The binder covers a largely helical surface of a metal-sensitive transcriptional regulator from the TACK group, where exposed hydrophobic side chains lie among charged ones.

Target sequence: MTHHKLPEVEKRLAMIEGHIKGIRKMIADGKKYPEIVHQITAVRASLDGAMGLIIEDLVEGVSQAPHGKRKQATAELKDSLSTIL

Starting binder: SENEEEEDDEAAEAFARATEELKEEDKRRLERLPDRLKEIIIEDSEGGGSDEVELLEEIISLLKILIFRV

This is the structural model for those sequences.
Amino acid sequence: MTHHKLPEVEKRLAMIEGHIKGIRKMIADGKKYPEIVHQITAVRASLDGAMGLIIEDLVEGVSQAPHGKRKQATAELKDSLSTIL
Amino acid sequence: SENEEEEDDEAAEAFARATEELKEEDKRRLERLPDRLKEIIIEDSEGGGSDEVELLEEIISLLKILIFRV
Repeated sequence: MTHHKLPEVEKRLAMIEGHIKGIRKMIADGKKYPEIVHQITAVRASLDGAMGLIIEDLVEGVSQAPHGKRKQATAELKDSLSTIL
Repeated sequence: SENEEEEDDEAAEAFARATEELKEEDKRRLERLPDRLKEIIIEDSEGGGSDEVELLEEIISLLKILIFRV
């Protein structure tokens, strides 16, 4: 019941895939390292944004958890955040 | 060798622009989550034992780090 953001996550991953393909073309075209680093940094931020959508769903999962299961939902949220960091 | 170079540059620039726009939107959405979690704690006034409150405080601290990275 906490999966409303998965379609948007998939769209974000498709965009990231296209972005990475663009970076590979920049490398093939002999672009300089600062330009490539700039683009890779943007991809990293995009991945964090996609993971943020999943974290948003996990936060709502805590709100919707049945009594007695909220502690488990909260631990899952923490575990996911700790993995990101 | 004449006009094909421009298409590759435009694609990379378009992805970079889309990334910047999403970056601000993502940051705003994440910035709402700490207050949302505090509301969840308050709504359960039978309330979390000290273990749950500590866990949610740790989560809020981690969220702030994520918001900074985005």

The binder's first helix runs across target residues from R12 to R70, and its second follows the target's C-terminal stretch to L85. All structures and outcomes here come from computation, not experiment. Each step makes swaps in the parent, the best binder so far.

## Step 1: position 65

I65→K is predicted to be tolerated, and the parent stays. Both side chains pack against target L85, so lysine's long carbon chain can apparently stand in for isoleucine here.

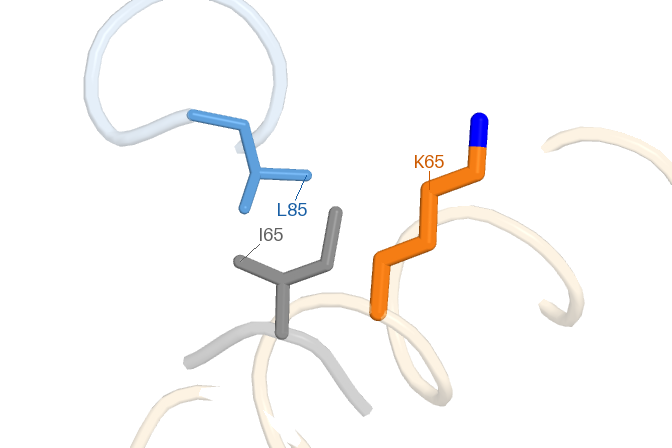
I65→K beside target L85, with the old side chain gray, the new one orange and target residues blue. These views use one predicted model apiece and draw its polar contacts as dashes; the discussion ignores those that don't recur across predictions.

## Step 2: positions 22 and 62

L22→P + L62→I ranks worse and is dropped. Binder position 22 loses its packing on target R12, while I62 keeps leucine's contacts with target L81 and L85. Proline distorts helices, making it the likelier culprit, though neither swap is tested alone.

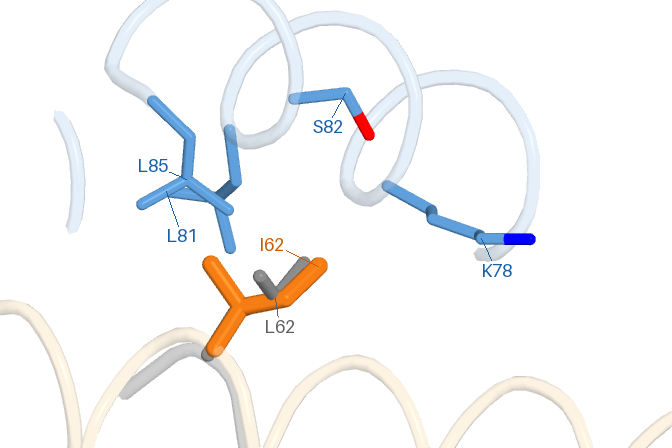
L62→I among target K78, L81, S82 and L85.

## Step 3: positions 29 and 69

R29→S + R69→Y leaves predicted binding about level, so the parent remains. Binder S29 gives up a salt bridge to target E56 but escapes the like charges of target K5 and R12, effects that may cancel. Binder Y69 loses arginine's contacts with target D48, I84 and L85, which suggests they contribute little.

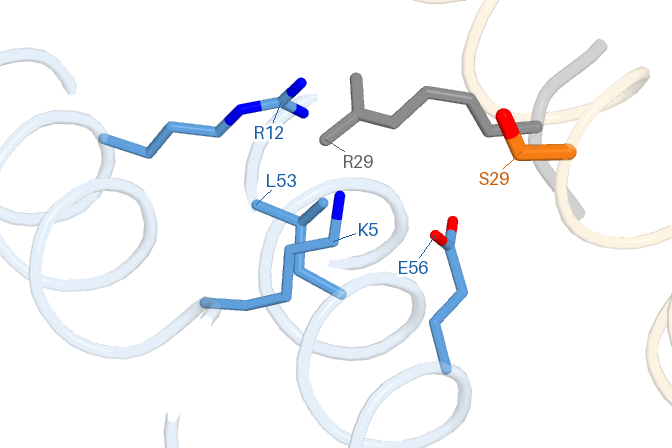
R29→S with target K5, R12, L53 and E56.

## Step 4: position 36

R36→T is predicted to strengthen binding and becomes the parent. Arginine makes a salt bridge to target E60 and a hydrogen bond to target S63; threonine instead packs against target V59. A compact side chain on this hydrophobic spot seems worth more than flexible polar contacts.

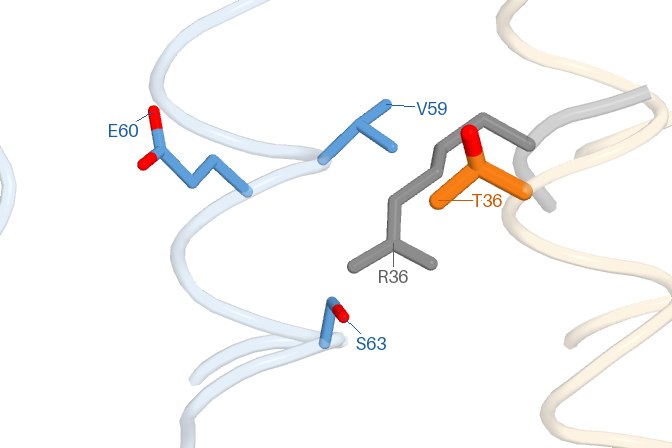
R36→T near target V59, E60 and S63.

## Step 5: positions 29 and 58

R29→K + E58→R is far less likely to bind, by the model, and is discarded. No reliable bound arrangement emerges. In the parent, binder R29 pairs with target E56, and binder E58 with target K78. The first swap conserves charge while the second reverses it, so repulsion from K78 is a plausible, unproven cause.

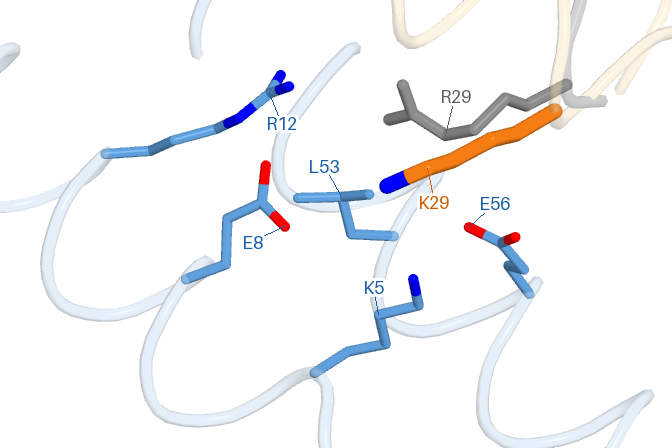
R29→K with target K5, E8, R12, L53 and E56.

## Step 6: position 22

L22→R makes no appreciable predicted difference and is not kept. Packing on target R12 gives way to a close approach of like charges, and binder F15 loses its contacts with target M15, G18 and H19. The contacts do not explain why this costs so little.

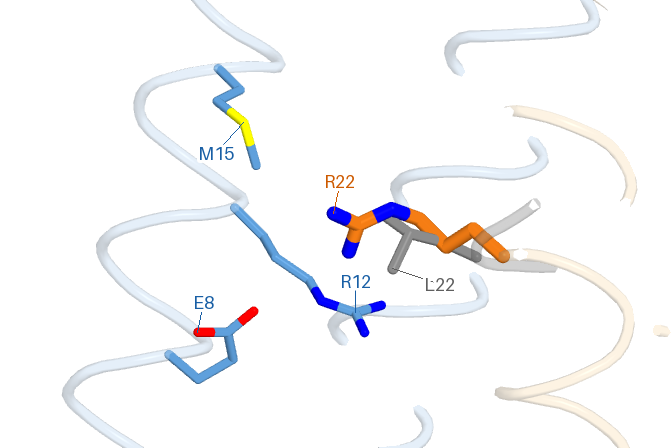
L22→R beside target E8, R12 and M15.

## Step 7: positions 26 and 37

D26→S + L37→E is a large predicted loss, and the parent stands. The model cannot place this binder with confidence. Serine cannot reproduce binder D26's salt bridge to target R12, and glutamate puts a charge where binder L37 rests on target V59. Either could be responsible.

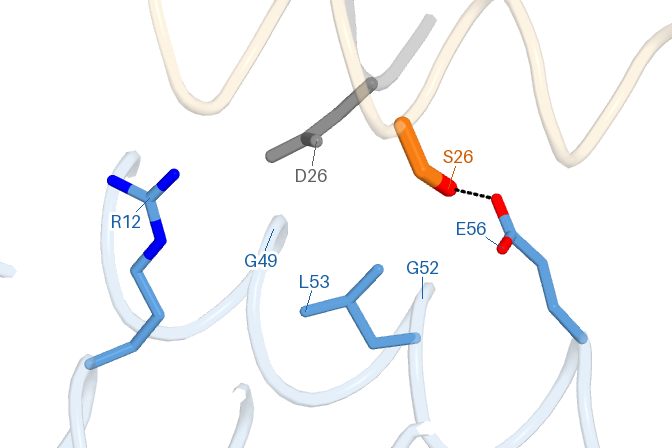
D26→S with target R12, G49, G52, L53 and E56.

## Step 8: positions 52 and 59

E52→Q + I59→L is predicted to weaken binding and is set aside. Binder E52 forms a salt bridge with target R70, which neutral glutamine only grazes. Binder L59 meets target T74, L77 and K78 as isoleucine does. The lost charge pair is the visible difference, although leucine's shape may also matter.

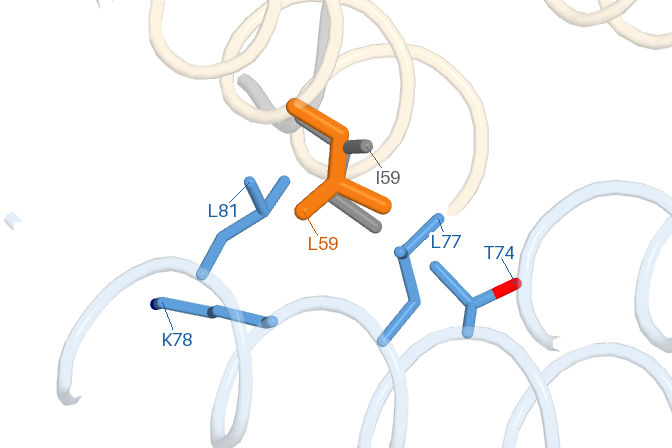
I59→L against target T74, L77, K78 and L81.

## Step 9: positions 36 and 66

T36→V + L66→F ranks better, and both swaps carry forward. Binder V36 stays on target V59, with a methyl replacing threonine's hydroxyl. Binder L66 packs on target L85, whereas F66 reaches target M51, G52, L81 and I84. The ring probably fills this hydrophobic patch more fully, but the swaps' shares cannot be separated.

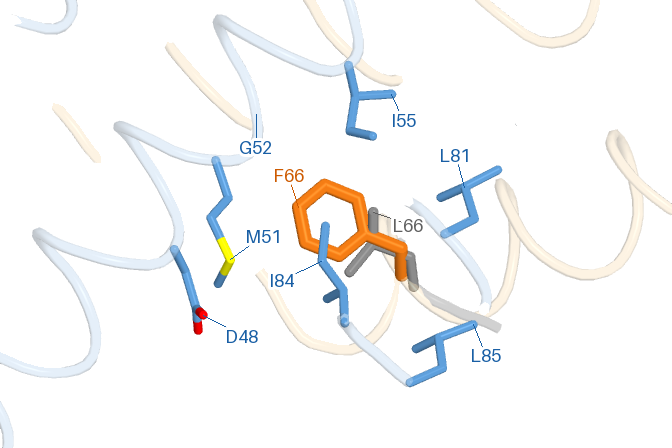
L66→F among target D48, M51, G52, I55, L81, I84 and L85.

## Step 10: positions 30 and 58

L30→A + E58→N is predicted to be severely damaging and is rejected. No trustworthy complex results. Alanine is probably too short to cover target G52 and E56 as binder L30 does, and asparagine cannot form a salt bridge with target K78. Both large losses involving binder E58 include another swap, so its role remains an inference.

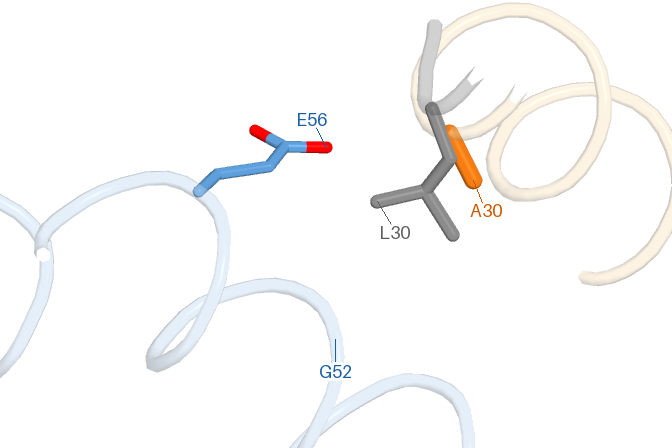
L30→A facing target G52 and E56.

## Step 11: positions 13 and 40

With E13→M + I40→R, the model expects weaker binding, and the parent is retained. Binder position 13 hardly engages the target either way. Binder I40 packs on target V62, S63 and R70; arginine hydrogen-bonds to the backbone of target S63 and A65 but brings positive charge close to R70. Repulsion and reduced packing may outweigh those bonds.

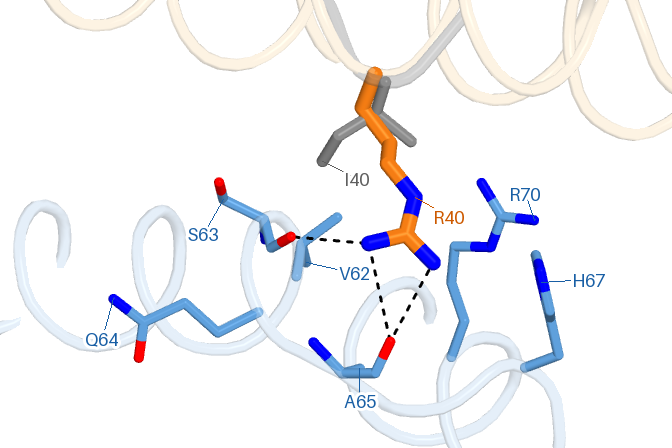
I40→R with target V62, S63, Q64, A65, H67 and R70.

## Step 12: positions 11 and 16

A11→D + A16→R gives a predicted gain and becomes the parent. Binder position 11, in a loop, makes no lasting contact before or after. Where binder A16 only skims the surface, R16 lies against target H38, Q39 and A42. Hydrogen bonds also appear from the backbone of binder A12 to target H19 and from binder E13 to target Q39. Arginine's reach is the likelier explanation, though it is not isolated.

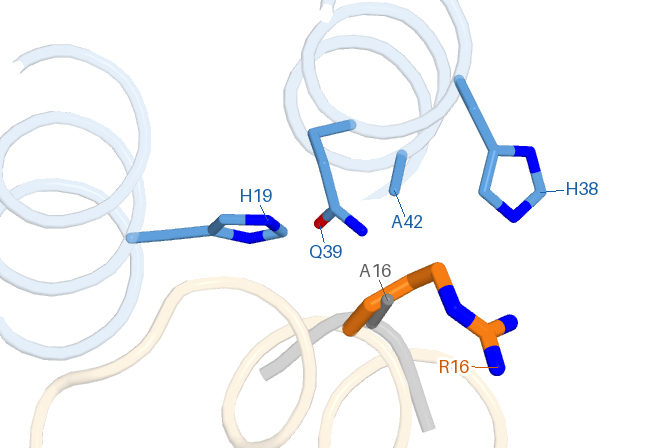
A16→R with target H19, H38, Q39 and A42.

## Step 13: position 40

I40→V ranks about the same, leaving the parent in place. Valine keeps contact with target S63 and R70 but loses target V62. Binder L37 now packs on V62, perhaps compensating.

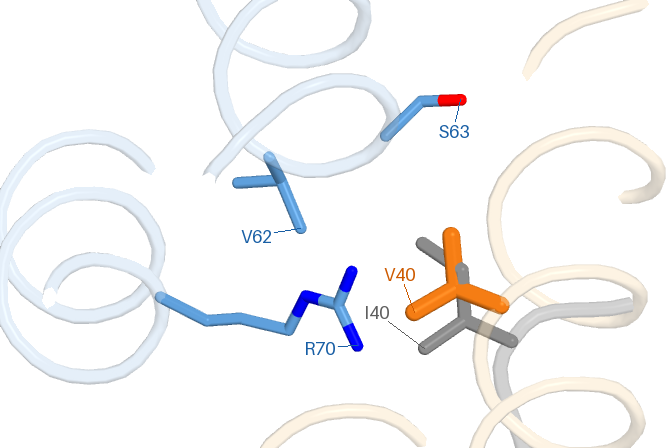
I40→V beside target V62, S63 and R70.

## Step 14: positions 13 and 59

E13→D + I59→Q is predicted to weaken binding sharply and is abandoned. The shorter binder D13 loses the hydrogen bond to target Q39. Binder Q59 still touches target L77 and K78 and gains a hydrogen bond to the K78 backbone, but leaves target T74. Placing a polar amide in this hydrophobic contact may be costly, and the loss at Q39 may add to it.

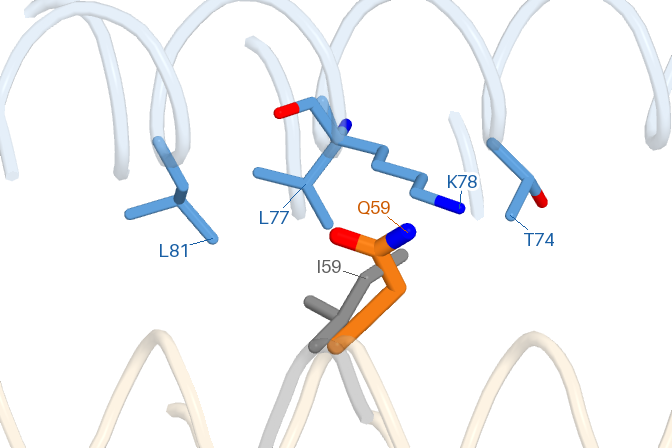
I59→Q against target T74, L77, K78 and L81.

## Step 15: positions 40 and 69

For I40→V + R69→Q, predicted binding is essentially unchanged, and so is the parent. Binder V40 again cedes target V62 to binder L37. Binder Q69 drops arginine's hydrogen bond to the backbone of target I84, further suggesting that this bond is dispensable.

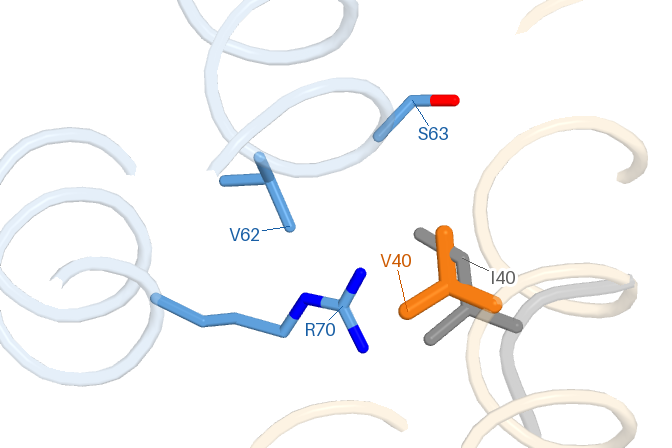
I40→V with target V62, S63 and R70.

## Step 16: positions 65 and 69

I65→K + R69→Q is predicted to be tolerated but is not adopted. Binder K65 preserves the packing on target L85, while binder Q69 loses the bond to target I84 and only brushes target D48 and L85. This edge of the interface appears permissive.

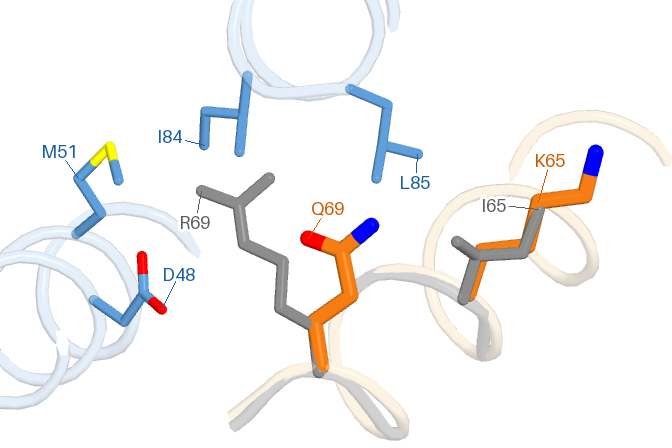
R69→Q and I65→K near target D48, M51, I84 and L85.

## Step 17: position 10

E10→K is neutral in the prediction, and the parent holds. Neither side chain at this binder loop position keeps contact with the target, which probably explains why reversing the charge matters so little.

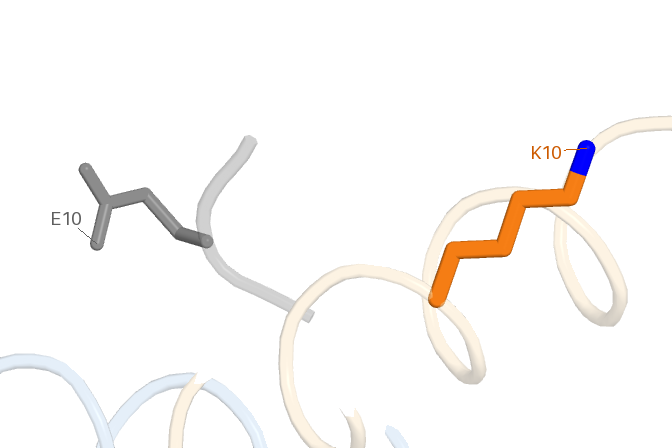
E10→K with the old binder overlaid on the new pose and no target residue close enough to draw.

## What the predictions favor

The best design is the step 12 parent, carrying A11→D + A16→R + R36→V + L66→F relative to the start. It ranks far better than the starting binder, and its interface is predicted with confidence.

Final binder: SENEEEEDDEDAEAFRRATEELKEEDKRRLERLPDVLKEIIIEDSEGGGSDEVELLEEIISLLKIFIFRV

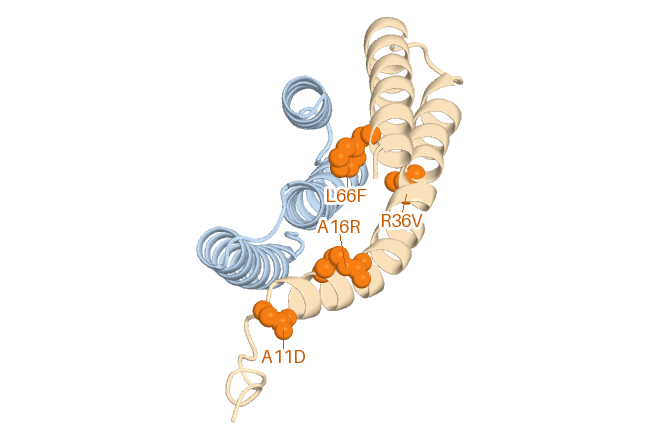
The final complex, with the target pale blue, the binder pale orange and side chains that differ from the start as orange spheres.

The predictions favor a hydrophobic center: binder L30 over target G52, binder L33, L37 and a compact residue at 36 around target V59, isoleucine or valine at binder 40, and binder I59 against target T74, L77 and K78. Toward the ends, they favor an aromatic ring at binder 66 for target M51, L81 and I84, and a long side chain at binder 16 across target H38, Q39 and A42.

Acidic binder residues at 26, 52 and 58 complement target R12, R70 and K78. Support for these, as for most individual positions, comes from paired swaps. Binder positions 10, 65 and 69 accept the substitutions tried.

The modelled losses argue against proline in the first helix, shrinking binder L30, polar or charged residues at binder 37 and 59, and removing those acids or placing arginine at binder 40 or 58, opposite the target's positive charges.